Client: Which surface of the target does the binder cover? The target is ribosomal silencing factor RsfS from a Verrucomicrobiales bacterium, and the binder is a 77-residue minibinder.
Target sequence: MPNKTPETAPRQLAILCAELADKVKAEDVRVLDVRGVSGVTDYFVLATGNNEPHVRAIWNEIARRTKELHLTTTRNPEGARSGKWVVLDFYDVVVHVLHRDQRTEYDLDALWNDAPTVPLPFIEKATA
Starting binder sequence: SRRRRRRRRRLRKLVKAFKKEAREFLKFLAEKGAEDIVIMAYKVMLRLIFKITKDNKERQGLYKAMMEVLREYKKQQ

Co-folded model of the target and the binder:
């Protein structure tokens, strides 16, 4: 069966981006449900890389796989050259892949601290 | 409420001024031949948002304004 309603497609894309980031060992992966809060997107995906090559691996995996699955446009990411902060703007989903230092400096988590977090059960949060 | 209405008016004025400055900054970067204009503007404007207000709702409104300007700029390229 084809996909569900238009509202579930952005959520599914955001979760996929988070899963792909986790697959390449991104840290502090979060999905924020900002519908009705941000006014510019439905979901933010945040992922942290330990170094510049790791940041590149994270955003490359996300961009490659989402394009292969025909879930995203062919827009180039912003900031890919530096490898410290990369923004993938998929319109209904905005992905931020940041070097650890940039994640703390720009404090995007605090900016949206009143937004619900989407559960990500495939990401190990705690040892059970 | 009157207090909520007053805050919305303040935010609209702040957003209007911020968008004007953001567009001028993008134009400045383009005139200087800067590389990676969008991400540079993103970094600079986000720092400014955190500096000019501590009200998180104002910060979120300014972030929205920033993204609107950056998306507009990208469409024109």

Consultant: It covers a patch that mixes greasy, aromatic and charged residues. Strands of the target supply Phe44, Trp85, Val87, Asp89, Val94 and His96; helices supply Glu105, Tyr106, Leu108, Leu111 and Trp112; loops add Val40, Glu78, Arg81 and Asp114. The binder's second helix lies over Trp85, Tyr106 and Leu108, while its third helix lies over Val40, Phe44, Leu111 and Trp112. Charged pairs join in: the binder's Glu35 and Asp36 with the target's Arg81, Arg47 with Glu105, Lys57 with Asp114, Arg71 with Asp89, and Lys74 with Glu78. Everything here is computed, not measured: a model generated the interfaces, and scoring them gave the predicted effects on binding. Each trial is compared with the parent sequence, meaning the best design so far.

Client: The first trial combines K43R on helix 2 with N56Q and Q60S on helix 3. How does it fare?

Consultant: The combination is computed to be strongly unfavorable, so the parent sequence stays. In the parent, Lys43 lies against the target's Trp85 and Tyr106. Asn56 hydrogen-bonds to the backbone of Ala110 and Leu111, and Gln60 to the backbone of Leu111 and to Asp114, while also touching Trp112. The variant gets no reliable placement, so its new contacts can't be read. Serine is shorter than glutamine, which may leave position 60 short of its partners, but the three substitutions aren't separated.

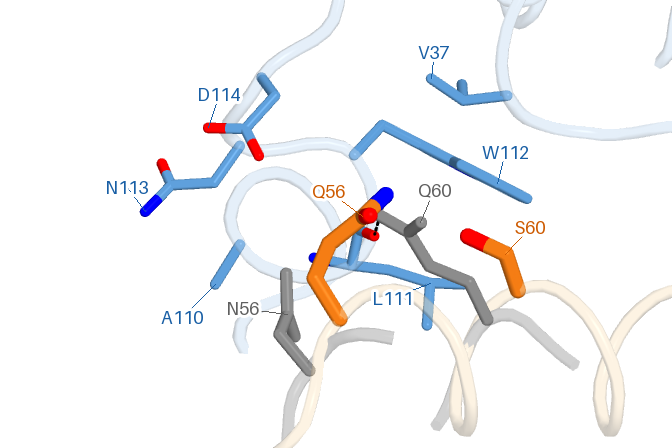
Q60S and N56Q near the target's Leu111, Trp112, Asn113 and Asp114, with old side chains in gray, new ones in orange and target residues in blue. Dashes in these pictures mark polar contacts in a single prediction; the text follows the consensus of the predictions, so the two can differ.

Client: Next comes a single substitution, K64L, in the middle of helix 3. What does it do?

Consultant: It is computed to be favorable, a plain gain, and Leu64 joins the parent sequence. Lys64 lies against the target's Gly39 and Val40; Leu64 touches Ser38, Val40 and Trp112. An apolar side chain probably suits Val40 and Trp112 better than a charged one. Nearby, Met67 also picks up Thr41 and Phe44. The gain comes despite the loss of Asp36's salt bridge with Arg81 and Tyr42's hydrogen bond to His96.

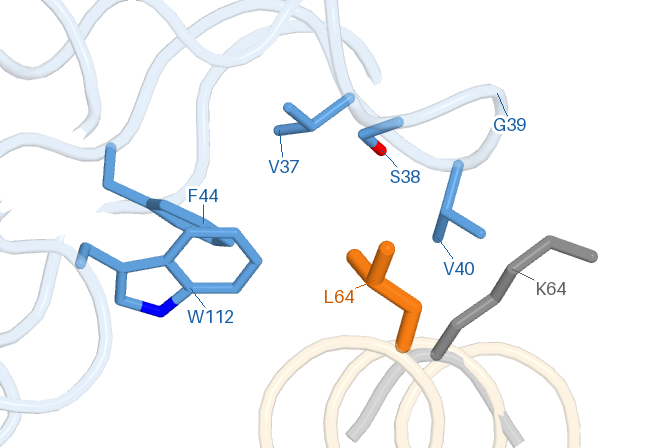
K64L beside the target's Ser38, Val40 and Trp112.

Client: Then L46I on helix 2 is tried with K57I and R59S, both near the start of helix 3. Better or worse?

Consultant: Much worse: a large predicted loss, and the parent sequence is unchanged. Leu46 packs against the target's Tyr106, Lys57 lies loosely by Asp114, and Arg59 makes slight contact with Leu111. No dependable pose emerges for the variant. One plausible factor is that isoleucine at 57 has no charge to offer Asp114, though the trial can't say which substitution matters most.

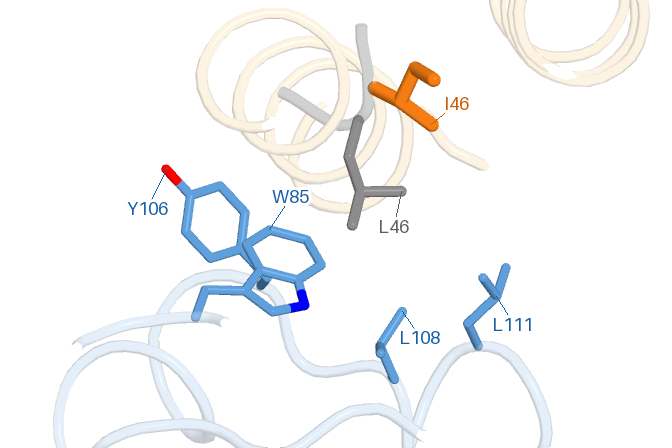
L46I near the target's Trp85, Tyr106, Leu108 and Leu111, with the variant laid onto the parent's pose.

Client: What about D36N in the loop before helix 2, K43F on helix 2 and M67F on helix 3?

Consultant: Together they are computed to be highly unfavorable, and none is kept. Asp36 sits near the target's Gly79 and Arg81, Lys43 covers Trp85 and Tyr106, and Met67 nestles among Val40, Thr41, Phe44 and Val94. The model can't place the variant with confidence. Phenylalanine is stiffer and bulkier than methionine, so it may fit poorly at 67, but that remains a guess while three changes are combined.

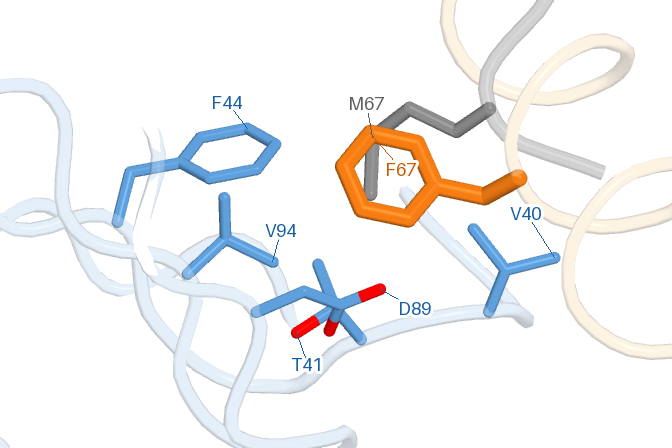
M67F among the target's Val40, Thr41, Phe44 and Val94.

Client: The following trial makes V15A on helix 1, L46F on helix 2 and Y63H on helix 3. Does the set help?

Consultant: Yes, a plain predicted gain, and all three enter the parent sequence. Position 15 has no steady target contact before or after. Leu46 reaches only the target's Tyr106, whereas Phe46 covers Trp85, Tyr106, Leu108 and Leu111. His63 keeps Phe44, Leu111 and Trp112 and gains a hydrogen bond to Trp112, but gives up Tyr63's contact with Leu108 and its hydrogen bond to His96. The larger aromatic ring at 46 likely covers more of the greasy patch, yet the gain belongs to the set.

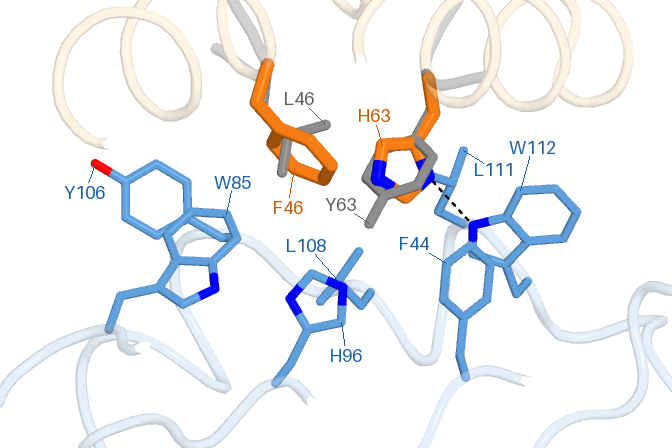
Y63H and L46F near the target's Phe44, Trp85, Tyr106, Leu108, Leu111 and Trp112.

Client: Now E35N in the loop, with K43E and F46W on helix 2. Where does that lead?

Consultant: To a predicted loss, plain rather than large, so the parent sequence holds. Glu35 forms a salt bridge with the target's Arg81; Asn35 only grazes it, as expected of a side chain without charge. Glu43 keeps Trp85 but loses Tyr106. Trp46 touches the same four residues as Phe46, so its contacts reveal no advantage or fault. Tyr42 also loses His96, and Arg47 loses its packing on Tyr106. The share of each substitution is unknown.

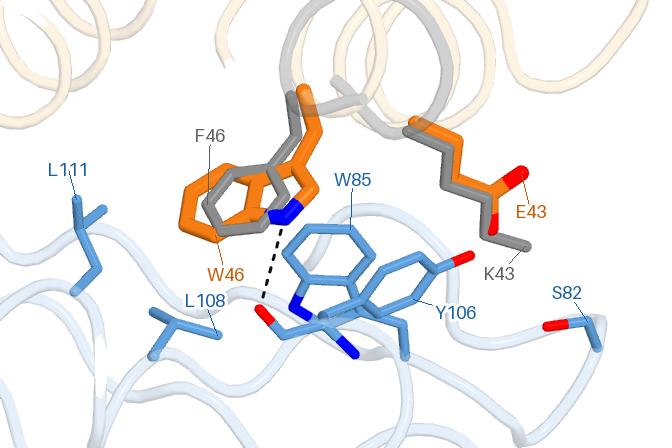
F46W and K43E near the target's Trp85, Tyr106, Leu108 and Leu111.

Client: Another triple: Y42R and R47K on helix 2, and N56Q at the start of helix 3. What is predicted?

Consultant: The set is computed to be favorable, a plain gain, and all three are carried forward. Tyr42 packs on the target's Trp85 and His96. Arg42 leaves His96 but keeps Trp85, adds Val87 and forms a salt bridge with Glu78, a sensible match of opposite charges. Lys47 preserves Arg47's packing on Glu105 and Tyr106 and its salt bridge with Glu105. Gln56 still hydrogen-bonds to the backbone of Leu111 and adds a hydrogen bond to Asn113. No single substitution can claim the result.

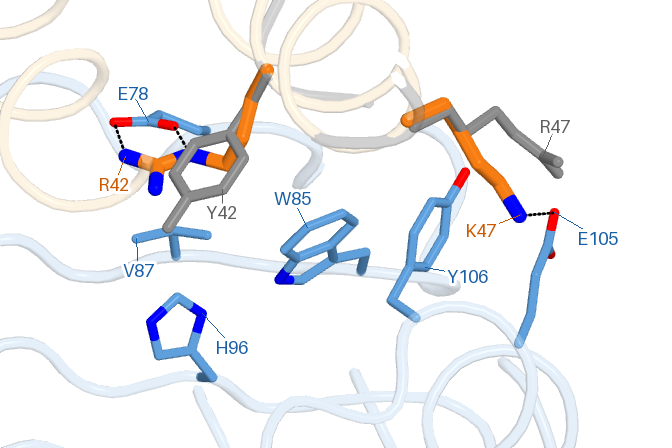
Y42R and R47K near the target's Glu78, Trp85, Val87, Glu105 and Tyr106.

Client: And I39L on helix 2, with Q60Y and R71E on helix 3?

Consultant: That is a large predicted loss, and the parent sequence remains. Ile39 packs on the target's Glu78, Gly79 and Trp85. Gln60 contacts Leu111, Trp112 and Asp114. Arg71 hydrogen-bonds to the backbone of Val40 and Tyr91 and pairs with Asp89. The variant has no trustworthy placement. R71E puts a negative charge where Asp89 already supplies one, so repulsion is a likely contributor, though not a proven sole cause.

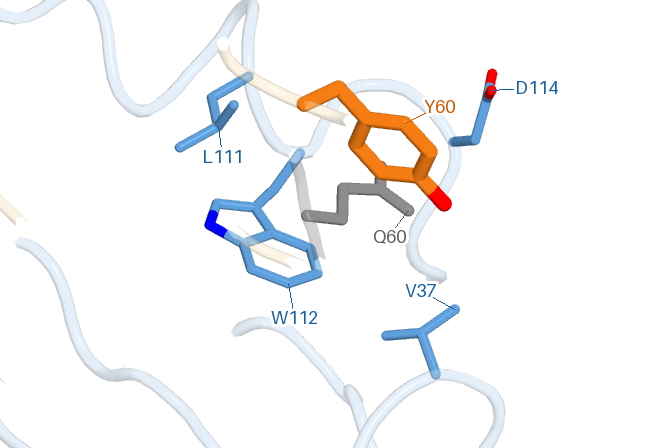
Q60Y near the target's Leu111, Trp112 and Asp114.

Client: V38L is tried alone, at the start of helix 2. Does the extra bulk matter?

Consultant: Hardly: it is computed to be neutral, and the parent sequence keeps Val38. Both valine and leucine pack on the target's Glu78, and neither adds a partner. Ile39 loses its own contact with Glu78 but holds the rest. Exchanging one apolar side chain for a similar one probably changes little here.

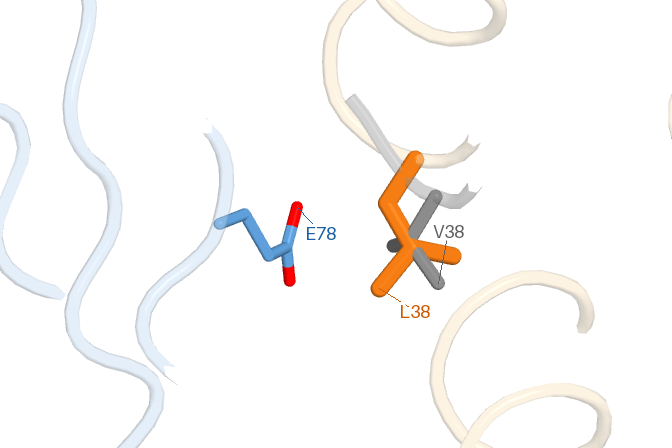
V38L beside the target's Glu78.

Client: Next, I39W on helix 2 joins Q56L and R59L on helix 3. What happens?

Consultant: The trio is computed to be strongly unfavorable and is dropped. Ile39 packs on the target's Glu78, Gly79 and Trp85; Gln56 hydrogen-bonds to Asn113 and the backbone of Leu111; Arg59 makes only slight contact with Leu111. The new interface can't be modelled confidently. Leucine's side chain can't form hydrogen bonds, so Q56L should forfeit both of those, but the other two changes may also contribute.

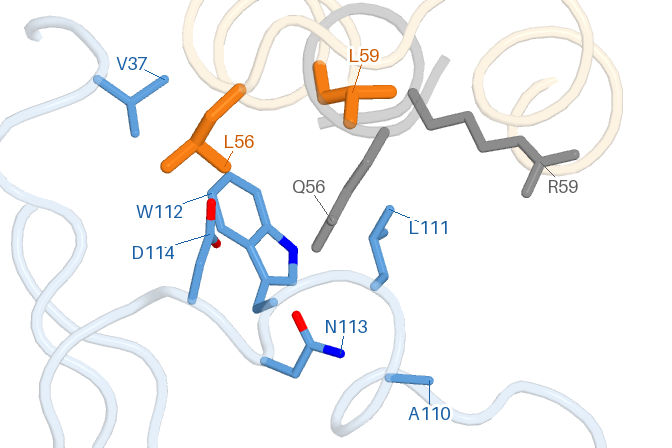
Q56L and R59L near the target's Leu111, Trp112 and Asn113, with the variant laid onto the parent's pose.

Client: What of E35Y in the loop, with M67L and E68D on helix 3?

Consultant: A large predicted loss; the parent sequence stands. Tyr35 has no steady contact, so the salt bridge with the target's Arg81 goes. Met67 touches Val40, Thr41, Phe44 and Val94, but Leu67 keeps only Val94, perhaps because leucine is shorter. Asp68 loses Glu68's contact with Val40. Elsewhere, Ile39 lets go of Trp85, Lys43 of Tyr106 and Lys47 of Glu105. The damage is broad, and its source isn't isolated.

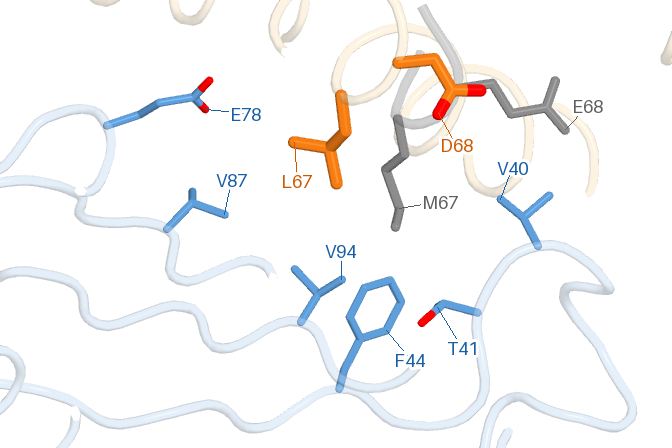
M67L and E68D near the target's Val40, Thr41, Phe44 and Val94.

Client: The next set is R42F on helix 2, plus Q60A and L64A on helix 3. Is it tolerated?

Consultant: No, it is computed to be far less favorable than the parent sequence, which is retained. Arg42 pairs with the target's Glu78 and packs on Trp85 and Val87. Gln60 contacts Leu111, Trp112 and Asp114, and Leu64 packs on Val37, Val40 and Trp112. The variant's pose is too uncertain to read. Alanine is small and apolar, so it can't replace Gln60's side-chain hydrogen bonds, a probable part of the loss.

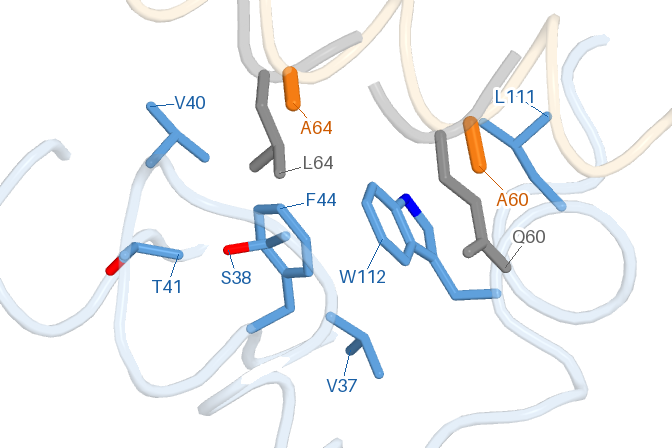
L64A and Q60A near the target's Val37, Val40, Leu111 and Trp112.

Client: F50Y, near the end of helix 2, is a single substitution. Does it register?

Consultant: There is essentially no predicted change, and Phe50 is kept. Both side chains make only slight contact with the target's Leu111. Tyrosine's added hydroxyl finds no new partner in the model, which fits the flat result.

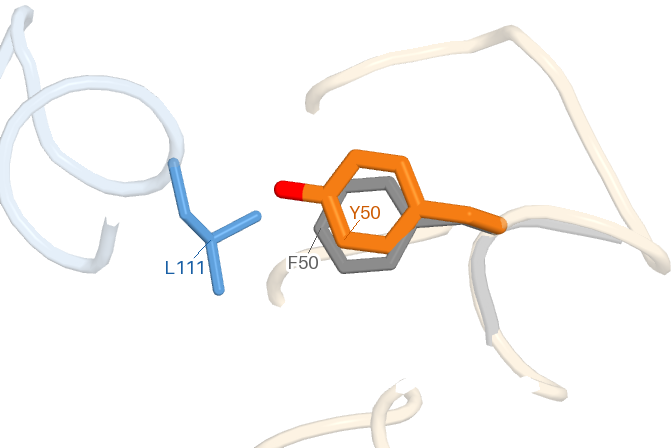
F50Y beside the target's Leu111.

Client: How about K47L on helix 2, with R71I and K74R on helix 3?

Consultant: The set brings a large predicted loss and goes no further. Lys47 pairs with the target's Glu105 and packs on Tyr106. Arg71 pairs with Asp89 and hydrogen-bonds to the backbone of Val40 and Tyr91, and Lys74 pairs with Glu78. No firm pose is available for comparison. K47L and R71I each remove a positive charge facing an acidic residue, a likely weakness; K74R keeps its charge, and its own effect stays unclear.

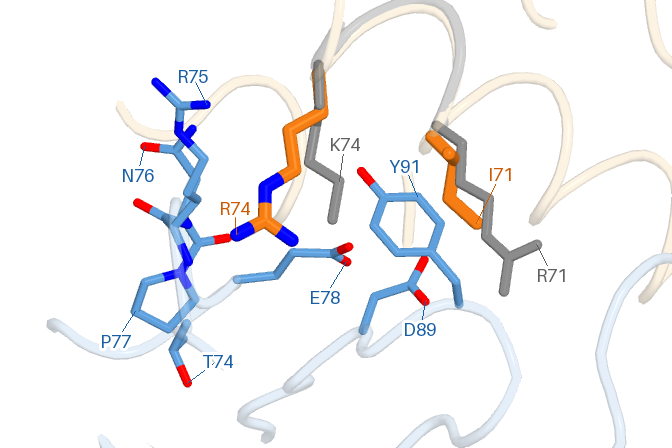
R71I and K74R near the target's Glu78, Asp89 and Tyr91, with the variant laid onto the parent's pose.

Client: D36W is made alone, in the loop before helix 2. What is its effect?

Consultant: It is computed to be very unfavorable, and here the loss belongs to one substitution. Asp36 only brushes the target's Arg81, yet Trp36 has no steady contact and the whole pose shifts. Glu35 loses its salt bridge with Arg81, Ile39 loses Trp85, and Arg42 loses its salt bridge with Glu78. Removing a negative charge near Arg81 may hurt, but Asp36's slight contact doesn't fully explain so large a drop. The parent sequence is unchanged.

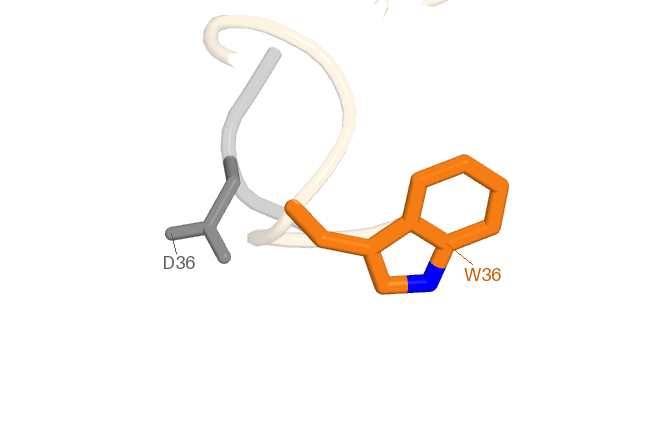
D36W with the old binder laid onto the new pose, where no target residue is close enough to be drawn.

Client: Then I39G and F50K on helix 2, with M67L on helix 3?

Consultant: Again a large predicted loss, with nothing carried forward. Ile39 packs on the target's Glu78, Gly79 and Trp85, Phe50 slightly touches Leu111, and Met67 contacts Val40, Thr41, Phe44 and Val94. The model offers no secure arrangement for the variant. Glycine has no side chain to replace isoleucine's packing, which probably contributes, but the trial doesn't single it out.

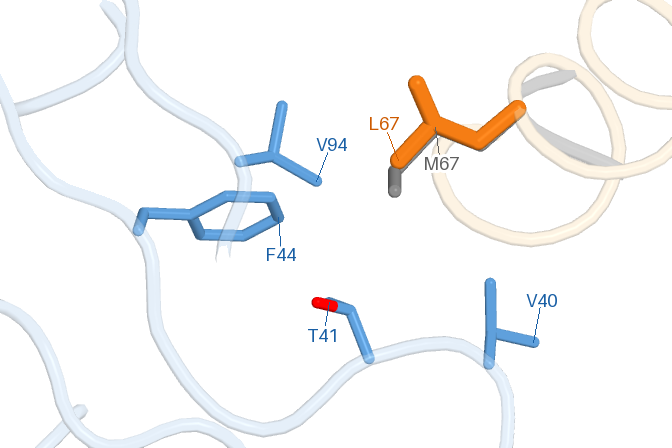
M67L near the target's Val40, Thr41, Phe44 and Val94, with the variant laid onto the parent's pose.

Client: What do D36T in the loop, R42A on helix 2 and Q56S on helix 3 do together?

Consultant: They are computed to be severely unfavorable, leaving the parent sequence in place. Asp36 lies close to the target's Arg81, Arg42 pairs with Glu78 and packs on Trp85 and Val87, and Gln56 hydrogen-bonds to Asn113 and the backbone of Leu111. The variant's interface is unresolved. Alanine can't supply the charge that Arg42 offers Glu78, one reasonable contributor among three.

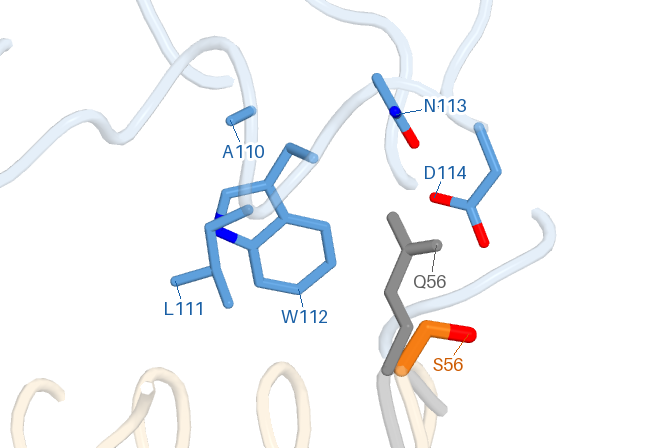
Q56S near the target's Leu111, Asn113 and Asp114.

Client: D36A in the loop, F50L on helix 2 and R59T on helix 3 come next. Are these gentler changes?

Consultant: Not by the predictions: the loss is large, and the parent sequence survives intact. All three original residues make only slight contacts, Asp36 with the target's Arg81, and Phe50 and Arg59 with Leu111. The variant lacks a believable pose, and those faint contacts don't explain the size of the drop.

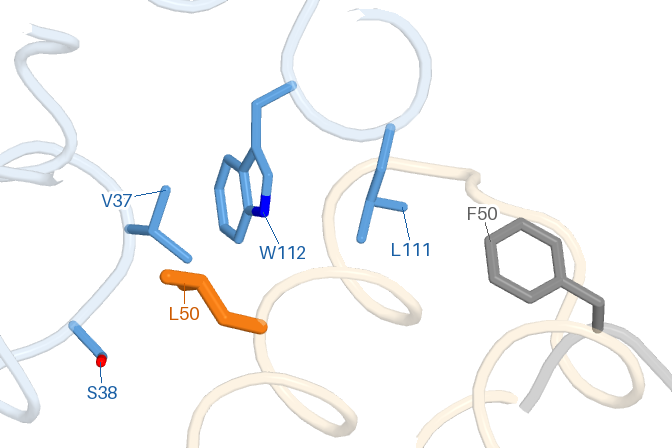
F50L near the target's Leu111 and Trp112, with the variant laid onto the parent's pose.

Client: And K43R on helix 2, with M67A and K74R on helix 3?

Consultant: This too is a large predicted loss, and the parent sequence stays. The pose shifts. Arg43 loses the target's Trp85 and Tyr106, and Arg74 loses the salt bridge with Glu78. Ala67 touches Tyr106 instead of Met67's Val40, Thr41, Phe44 and Val94. Alanine is probably too small to fill methionine's place, though the two arginines may matter as well.

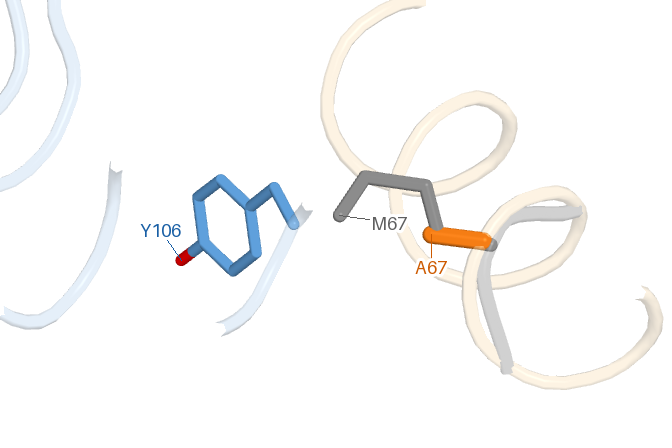
M67A near the target's Tyr106, with the old binder laid onto the new pose.

Client: Which design is the overall best, then?

Consultant: The one that carries K64L, then V15A, L46F and Y63H, then Y42R, R47K and N56Q. It is predicted to be far better than the starting design, with a confidently modelled interface, though whether it really binds is unknown.
Final binder sequence: SRRRRRRRRRLRKLAKAFKKEAREFLKFLAEKGAEDIVIMARKVMFKLIFKITKDQKERQGLHLAMMEVLREYKKQQ

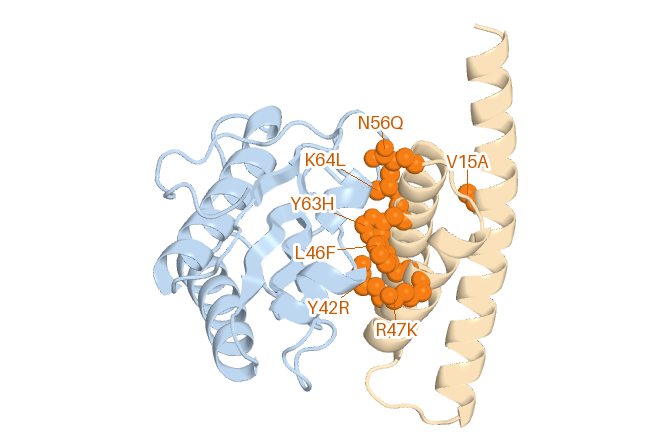
The whole final complex, with the target in pale blue, the binder in pale orange and the side chains that differ from the start as orange spheres.

Client: What does this target want from a binder?

Consultant: The predictions favor a greasy center flanked by well-matched charges. On helix 2, Phe46 covers Trp85, Tyr106, Leu108 and Leu111, and Ile39 packs by Trp85. On helix 3, Leu64 serves Val40 and Trp112, the clearest lesson because K64L is tested alone. Met67 fills the space by Val40, Thr41, Phe44 and Val94; phenylalanine, leucine and alanine there appear only in losing sets.

For charge, the predictions favor a positive side chain at 42 and 74 for Glu78, at 47 for Glu105, at 57 for Asp114 and at 71 for Asp89, with Glu35 facing Arg81. Lysine looks the safer choice at 43 and 74, since arginine at either occurs only in losing sets. Glutamine at 56 and 60 suits the polar groups around Leu111, Asn113 and Asp114, and His63 works within a winning set.

What to avoid is losing or reversing those charges, shrinking the side chains that fill the greasy patch, and replacing Asp36. D36W fails alone, while asparagine, threonine and alanine there fail in company. Conservative changes at 38 and 50 look neutral: V38L and F50Y change little, though lysine and leucine at 50 sit in losing sets. Most losses come from combined substitutions, so the blame at any one position remains provisional.